# Changing a nanobody at its interface with a LytTR family domain

The starting design is a nanobody (VHH) modelled against a LytTR family transcriptional regulator DNA-binding domain-containing protein from Eubacteriales. All structures and binding outcomes here come from computation, and none has been measured.

Target sequence: MEKFAVKTKNKVYVVKFKDVVFFEKDLRKIIIHMKTGNIEFYGRFTELKPHLDERFLYCHRSYIINMDEIIVMGDGKIYVSSNDCIFFGRETYRKARKKFLRYLSKKFGKII

Starting nanobody: QVQLQESGGGLVQPGGSLRLSCSASGSTFSPPIMGWYRQALGKQRELVANILAYGLINYIDSVKGRFTISRDNAKNMVYLQMNSLKPEDTAVYFCNAQIEVGRGAGRAEDYWGQGTQVTVSS

Predicted starting complex, target first:
Amino acid sequence: MEKFAVKTKNKVYVVKFKDVVFFEKDLRKIIIHMKTGNIEFYGRFTELKPHLDERFLYCHRSYIINMDEIIVMGDGKIYVSSNDCIFFGRETYRKARKKFLRYLSKKFGKII
Amino acid sequence: QVQLQESGGGLVQPGGSLRLSCSASGSTFSPPIMGWYRQALGKQRELVANILAYGLINYIDSVKGRFTISRDNAKNMVYLQMNSLKPEDTAVYFCNAQIEVGRGAGRAEDYWGQGTQVTVSS
């Protein structure tokens, strides 16, 4: 099953991977940016990562990005389907781009 | 200090046209994303169209073929040409720009104009 569960104060959410655009770390909270609306919960990326699959790009201590929701990657920026733009420094971007191209190569074979 | 200012709203008959303009002042480079949102009375603000700095455009289905978004990166301007206007297009239209704030890694932050009223009524 391509999903995971998170518990907040009064609710338990079942989150499907396909609905996630990206995760953002904000102090002690993780914000799940979703097509259907955001969920916030207390947690660490180290606890979250074991539940995720290969579509998720681990490019920065504050961001995990669903590569299936990336529209364009260029010029130090990642544009995602939630109408957000995430930007990185040169070295972080270079590493993220390499991982993204490898992911696309596995998924589609050849990049036109 | 970034400021967005809309213009071009007004009252128009069904089938008419309006052109909205928005200027972004206080920024020295092109925002990664600019766009237009609208909010009808009693409804939530919704995206109408956005345009990325390199030109990729997205519209909601209800305006495709009637509205055209464009931007002038040198002037930090975004435009919305609205043709074949319908009563359901009546709303306050807000200019939006996403702007990179800080250094290193981050998420571009949303800035909003004050809104301009568009009313489509006979």

Residues are numbered sequentially along each chain, not by an antibody scheme.

The nanobody sits mostly against β-strands. Its CDR1 and CDR2 cover the target's Val72, Lys77, Tyr79 and Asn83 to Cys85, while framework Tyr37 hydrogen-bonds to target Asn83. CDR3 pairs backbone to backbone with target Cys85 and Phe87 and reaches across to target Phe22, Glu24 and Tyr63. Each variant is built from the parent, the best design so far.

## Asn50Ser and Leu52Ile

In CDR2, Asn50 hydrogen-bonds to target Asn83, and Leu52 rests on target Tyr79. With Asn50Ser and Leu52Ile, the modelled complex seems more tightly bound, and this variant becomes the parent.

Ser50 keeps the hydrogen bond, while Ile52 reaches target Val72 as well as Tyr79. Binder Ile33 gains contact with target Cys85, though binder Gln98 loses its bond to that residue's backbone. Fuller hydrophobic packing may help, but neither change is tested alone.

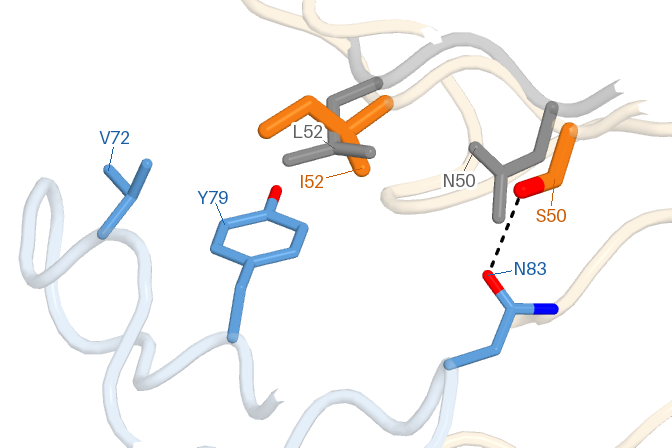
Leu52Ile and Asn50Ser beside target Val72, Tyr79 and Asn83, with old side chains gray, new ones orange and target residues blue. Only one of the repeated predictions is pictured each time, with dashes for its possible hydrogen bonds; the discussion ignores those that don't recur across predictions.

## Arg107Ile

In the parent, CDR3's Arg107 lies against target Phe22, His33 and Tyr63, forms a salt bridge with Glu24, and bonds to Tyr63 through its own backbone. In the Arg107Ile variant, predicted binding is stronger than in the parent, so the change is kept.

Ile107 packs against target Phe22, Glu24 and Tyr63 without either polar bond. This aromatic patch probably suits a compact hydrophobic group better than a flexible, charged one.

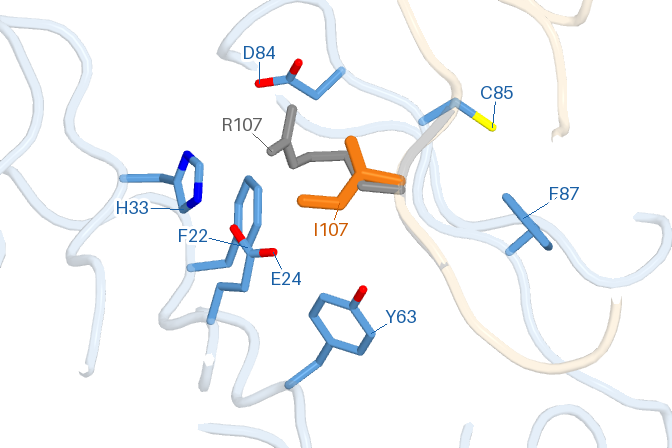
Arg107Ile among target Phe22, Glu24, His33 and Tyr63.

## Ile52Leu, Ala53Ile, Tyr54Arg and Gly106Ser

Ile52 and Tyr54 both cover target Val72 and Tyr79, and Tyr54 also hydrogen-bonds to Asp75 and the Gly74 backbone. Ala53 grazes target Tyr79, and Gly106 pairs with the backbone of target Phe87. The complex bearing all four changes is predicted to be much looser than the parent's.

No reliable pose emerges. CDR2 packing and CDR3 pairing may both suffer, but the effects cannot be separated.

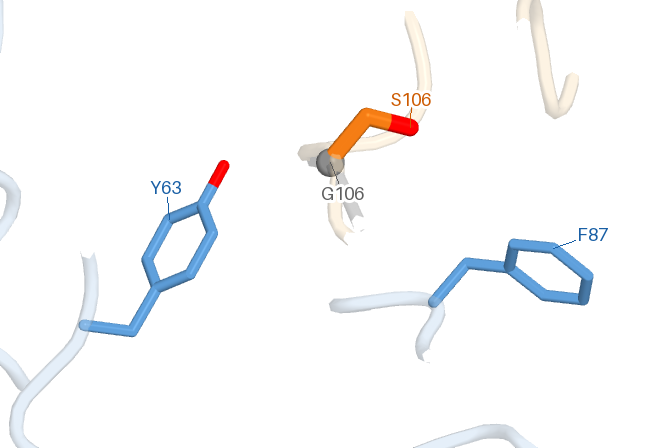
Gly106Ser near target Tyr63 and Phe87.

## Gln98Phe

Gln98, in CDR3, hydrogen-bonds to the backbone of target Asn83. The model estimates that Gln98Phe greatly diminishes binding.

The variant cannot be placed with confidence. Phenylalanine has no side-chain group to make that bond, and its ring may crowd a polar spot.

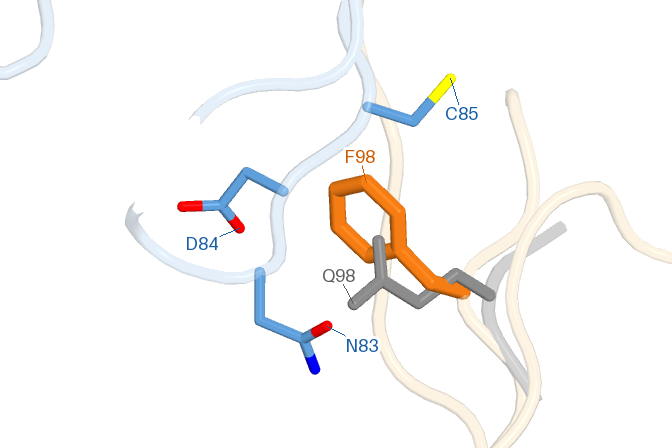
Gln98Phe, laid onto the parent's pose, beside target Asn83, Asp84 and Cys85.

## Pro32Gln, Ser50Ala, Tyr54His and Gly104Asp

CDR1's Pro32 sits against target Lys77, Tyr79 and Cys85. Ser50 bonds to target Asn83, Tyr54 to target Gly74 and Asp75, and CDR3's Gly104 skims target Phe87 to Gly89. Next to the parent, this variant is predicted to bind far worse.

Gln32 keeps the same neighbours, and Asp104 gains a backbone bond with target Gly89. Ala50 and His54, however, lose their hydrogen bonds and make only glancing contact. Those CDR2 losses plausibly outweigh the gain.

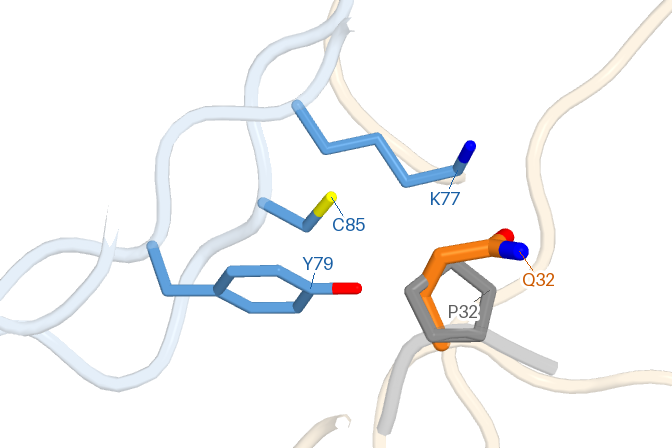
Pro32Gln against target Lys77, Tyr79 and Cys85.

## Tyr54Arg, Glu100Asn, Val101Ala and Gly106Ala

Tyr54 covers target Val72 and Tyr79. In CDR3, Glu100 forms a salt bridge with target Lys77 and leans on Phe87, a residue that binder Val101 brushes and Gly106 pairs with. Together the changes appear to impair predicted binding severely.

The model finds no dependable pose. An aromatic ring, a negative charge and a glycine all disappear, and any of these losses could matter.

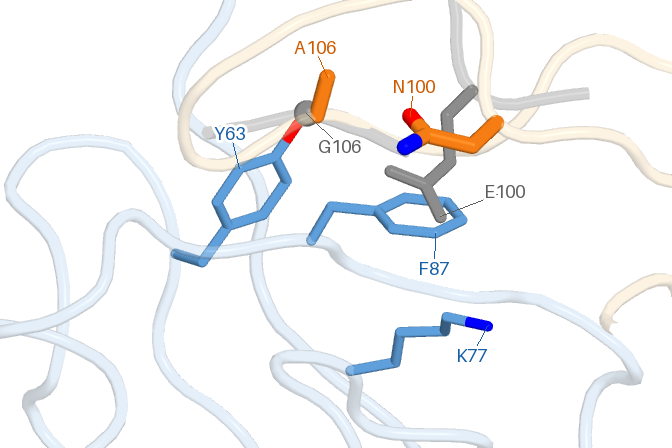
Gly106Ala and Glu100Asn near target Tyr63, Lys77 and Phe87.

## Glu100Phe

Glu100 lies against target Lys77 and Phe87, pairing its charge with the lysine. With Glu100Phe alone, the modelled complex seems more loosely bound.

Phe100 touches more of the target, namely Lys77, Cys85, Ile86 and Phe87, but the salt bridge is gone and binder Ala105 leaves target Tyr63. Broader packing apparently does not replace the charge pair.

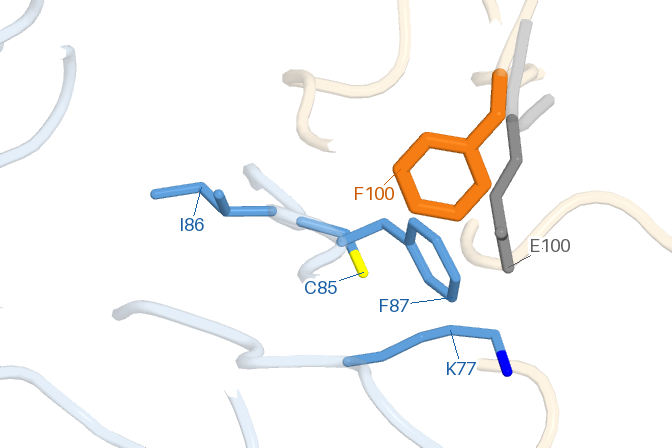
Glu100Phe with target Lys77, Cys85, Ile86 and Phe87.

## Ser50Asn and Tyr54Phe

Ser50 bonds to target Asn83, while Tyr54 combines packing on target Val72 and Tyr79 with bonds to Gly74 and Asp75. In this variant, computed binding is much weaker than in the parent.

Phe54 rests on target Gly74, Asp75 and Tyr79 but makes no hydrogen bonds. Asn50 still bonds to target Asn83, yet binder Ile33 and Tyr37 lose their hold on it. Both the missing hydroxyl and the longer residue at 50 may contribute.

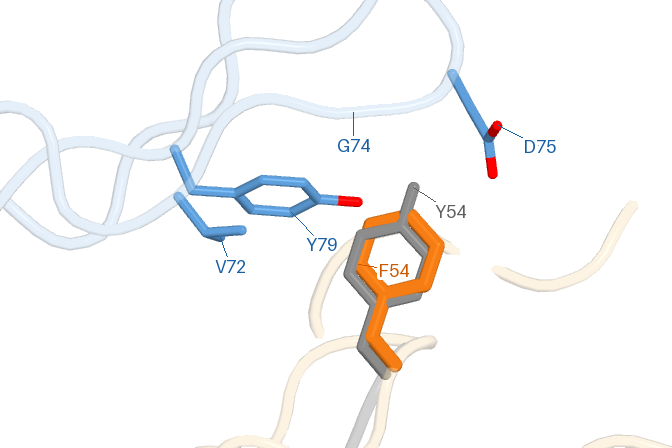
Tyr54Phe beside target Val72, Gly74, Asp75 and Tyr79.

## Ala53Ile, Val101Thr, Gly104Met and Ala108Thr

Ala53 grazes target Tyr79, Val101 grazes target Phe87, and Gly104 skims target Phe87 to Gly89. Ala108 packs against target Cys85 and pairs with its backbone. The complex bearing these changes is predicted to be tighter, and all four pass into the new parent.

Thr108 keeps alanine's contacts and adds a side-chain bond to the target's Cys85 backbone. Met104 makes a backbone bond with target Gly89, while Ile53 and Thr101 stay peripheral. Better hydrogen bonding along the target strand is a likely reason, though no single change can take the credit.

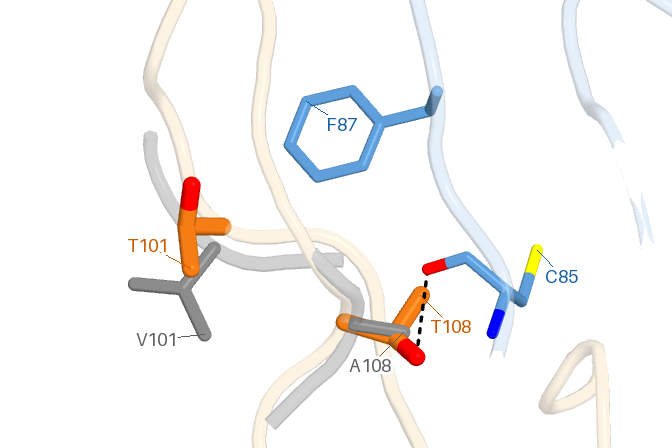
Ala108Thr and Val101Thr next to target Cys85 and Phe87.

## Pro32Tyr, Ile52Ser, Ile53Val and Glu100Met

Pro32 and Ile52 both press on target Tyr79, which Ile53 only brushes, and Glu100 bridges to target Lys77. The model estimates that these changes sharply diminish binding.

No trustworthy pose remains. Added bulk at 32, lost hydrophobic surface at 52 and lost charge at 100 are all possible causes.

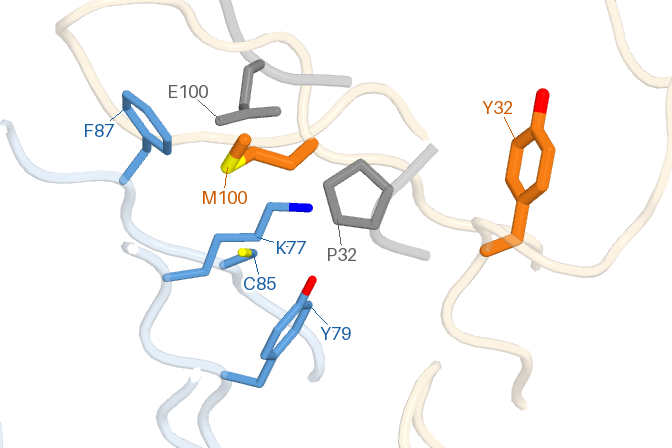
Glu100Met and Pro32Tyr near target Lys77, Tyr79, Cys85 and Phe87.

## Ser50His

Ser50 makes a hydrogen bond to target Asn83. Next to the parent, the Ser50His variant is expected to bind far worse.

His50 touches that asparagine without bonding to it. Binder Pro32 comes off target Tyr79, and binder Ile33 off target Asn83 and Asp84. The ring seems too large for this site and may push CDR1 away.

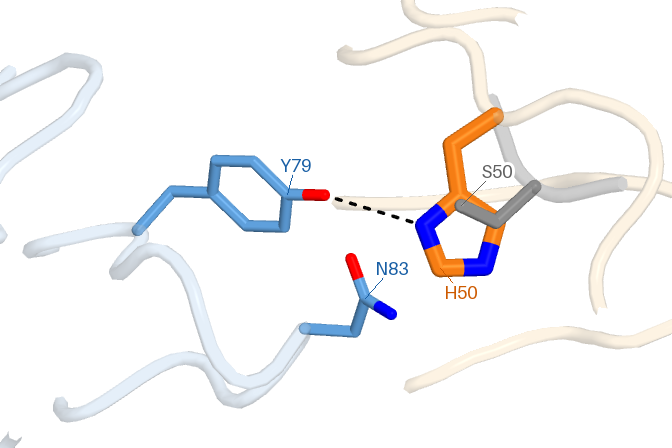
Ser50His beside target Tyr79 and Asn83.

## Tyr54Asn and Ala105Pro

Tyr54 spans target Val72, Gly74, Asp75 and Tyr79, and CDR3's Ala105 rests on target His60 and Phe88. Tyr54Asn with Ala105Pro appears to impair modelled binding greatly.

Asn54 only just reaches target Asp75. Pro105 adds contact with target Tyr63, but binder Met104 loses its bond with target Gly89. Removing the ring is a likely cost, and proline may also distort CDR3.

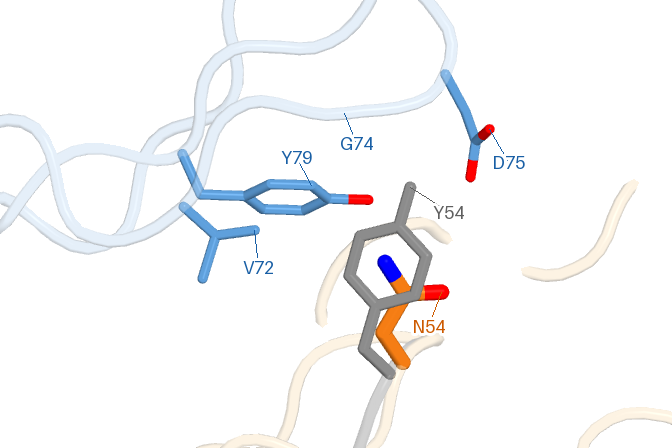
Tyr54Asn near target Val72, Gly74, Asp75 and Tyr79.

## Pro32Glu

Pro32 nestles against target Lys77, Tyr79 and Cys85. With Pro32Glu, the predicted complex seems much more loosely bound.

Glu32 keeps those contacts and adds a salt bridge to Lys77 and a hydrogen bond to Tyr79. Meanwhile, binder Glu100 stops packing on Lys77, and binder Ile33 leaves target Cys85. The contacts do not readily explain so large a drop; proline's rigidity may be what holds CDR1 in shape.

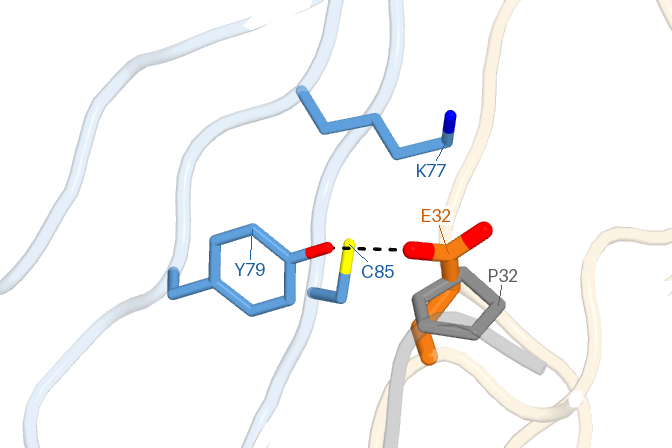
Pro32Glu with target Lys77, Tyr79 and Cys85.

## Gly106Met

Gly106 meets the target through a backbone bond with Phe87. In the Gly106Met variant, predicted binding is far weaker than in the parent.

Met106 keeps that bond and packs on target His60, Tyr63 and Phe88. However, binder Ala105 loses His60 and Phe88, and binder Met104 loses its bond with target Gly89. A side chain here seems to displace the neighbouring stretch of loop.

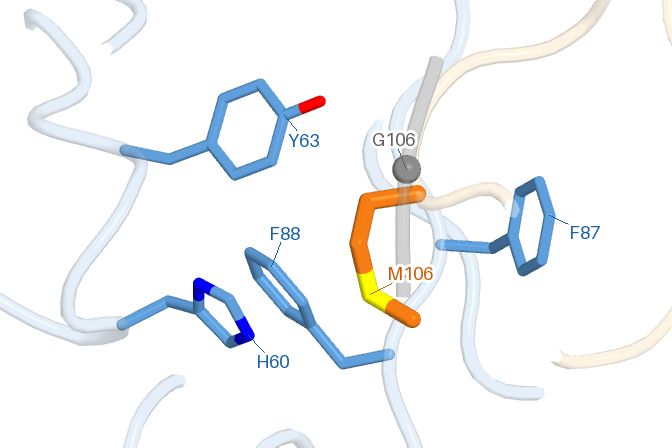
Gly106Met among target His60, Tyr63, Phe87 and Phe88.

## Ser50Asn, Tyr54Phe, Gln98Leu and Gly106Asp

All four original residues make hydrogen bonds: Ser50 and Gln98 to target Asn83, Tyr54 to target Gly74 and Asp75, and Gly106 to target Phe87. The complex bearing these changes is computed to be far looser than the parent's.

Its pose is uncertain. The result fits earlier losses involving these positions but isolates none of them.

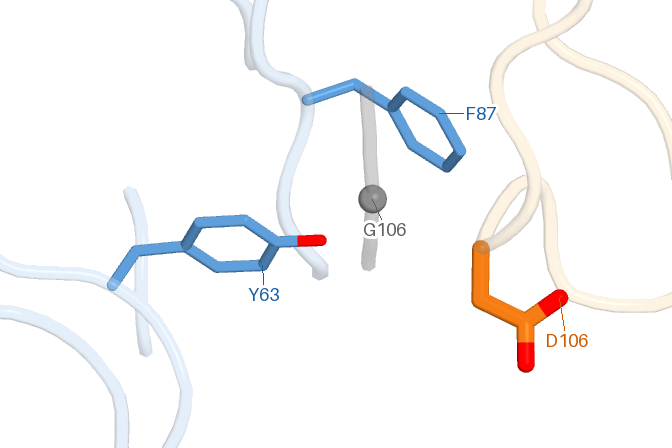
Gly106Asp, laid onto the parent's pose, near target Tyr63 and Phe87.

## Ile53Met, Glu100Pro, Arg103Lys and Ile107Arg

Ile53 and CDR3's Arg103 lightly touch target Tyr79 and Phe87, respectively. Glu100 bridges to target Lys77, and Ile107 sits on target Phe22 and Tyr63. The model estimates that these changes diminish binding.

Met53 and Lys103 remain marginal, and Pro100 keeps only target Phe87. Arg107 forms salt bridges with target Glu24 and Asp84. These apparently do not make up for losing the Lys77 pairing and the isoleucine, consistent with the single changes at 100 and 107.

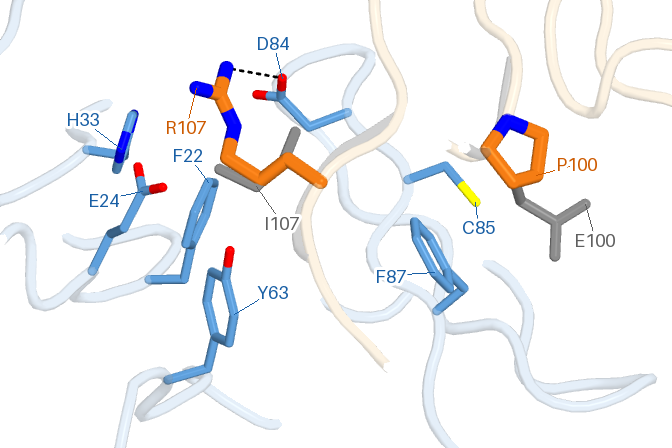
Ile107Arg and Glu100Pro with target Phe22, Glu24, Tyr63, Asp84 and Phe87.

## Ile33Val, Glu100Asp, Gly106Val and Thr108Ile

Ile33 covers target Tyr79 and Asn83 to Cys85. Glu100 pairs with target Lys77, Gly106 with target Phe87, and Thr108 with target Cys85. Next to the parent, this variant is predicted to bind far worse.

No convincing pose is found. Shorter side chains at 33 and 100 may fall short of their partners, while valine may crowd position 106 and Ile108 lacks threonine's hydroxyl.

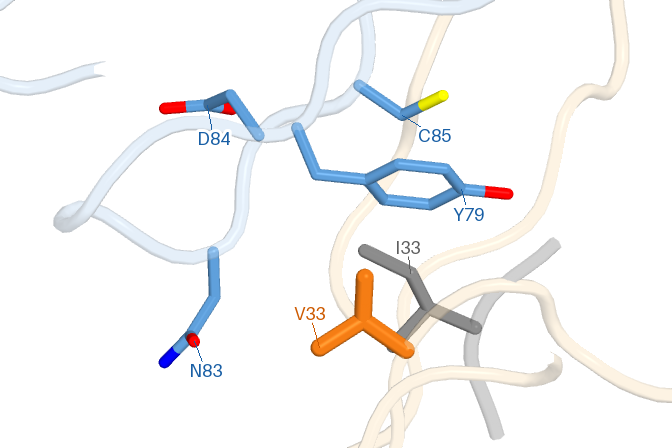
Ile33Val beside target Tyr79, Asn83, Asp84 and Cys85.

## Pro32Asn, Ile33Trp, Glu100Asp and Gly106Ser

Pro32 and Ile33 share target Tyr79 and Cys85, while Glu100 and Gly106 both contact target Phe87. These changes appear to impair computed binding severely.

The model cannot settle on a pose. Tryptophan may overfill the CDR1 contact, but the lost proline and glycine or the shortened acid could equally be responsible.

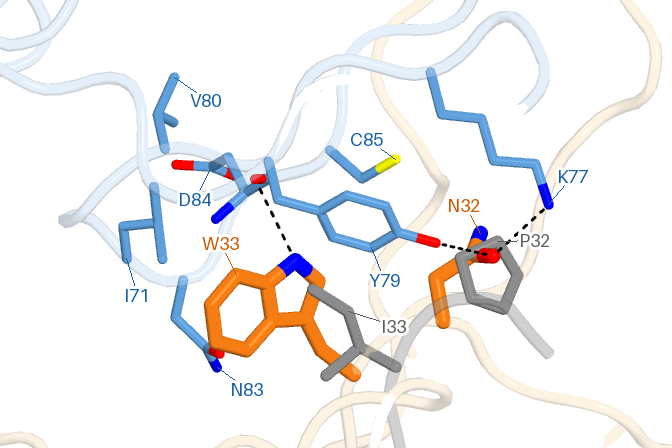
Ile33Trp and Pro32Asn near target Lys77, Tyr79, Asn83 and Cys85.

## The final design and what the target favors

The best design carries Asn50Ser, Leu52Ile, Ala53Ile, Val101Thr, Gly104Met, Arg107Ile and Ala108Thr. It is predicted to bind far better than the start, with a confidently modelled interface.

Final nanobody: QVQLQESGGGLVQPGGSLRLSCSASGSTFSPPIMGWYRQALGKQRELVASIIIYGLINYIDSVKGRFTISRDNAKNMVYLQMNSLKPEDTAVYFCNAQIETGRMAGITEDYWGQGTQVTVSS

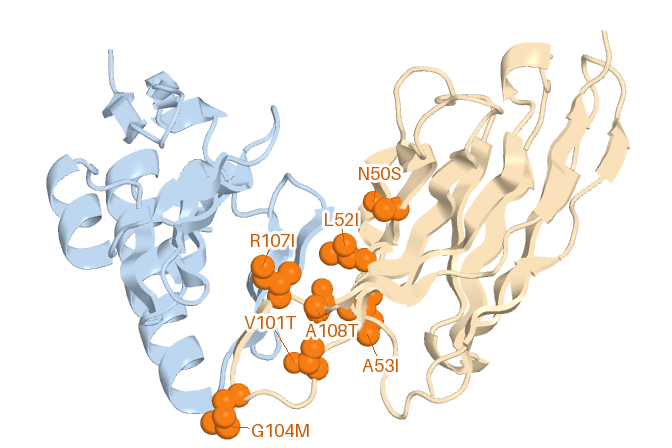
The whole final complex, with the target pale blue, the binder pale orange and side chains that differ from the start as orange spheres.

The predictions favor a CDR3 that follows the target's backbone from Cys85 to Gly89, bonding through binder positions 104, 106 and 108, with glycine at 106 and threonine at 108. They favor a compact hydrophobic residue at 107 against target Phe22 and Tyr63, and glutamate at 100 opposite target Lys77.

Around target Tyr79, the preferred binder residues are Pro32, Ile33, Ile52 and Tyr54, the last offering both a ring and a hydroxyl, although 33, 52 and 54 are never changed alone. Target Asn83 is best met by the binder's polar Tyr37, small Ser50 and Gln98.

The predictions argue against rings at 50 or 98, a side chain at 106, and replacing the proline at 32 or the glutamate at 100. Extra contacts or salt bridges are a poor guide when they come at the expense of neighbouring interactions.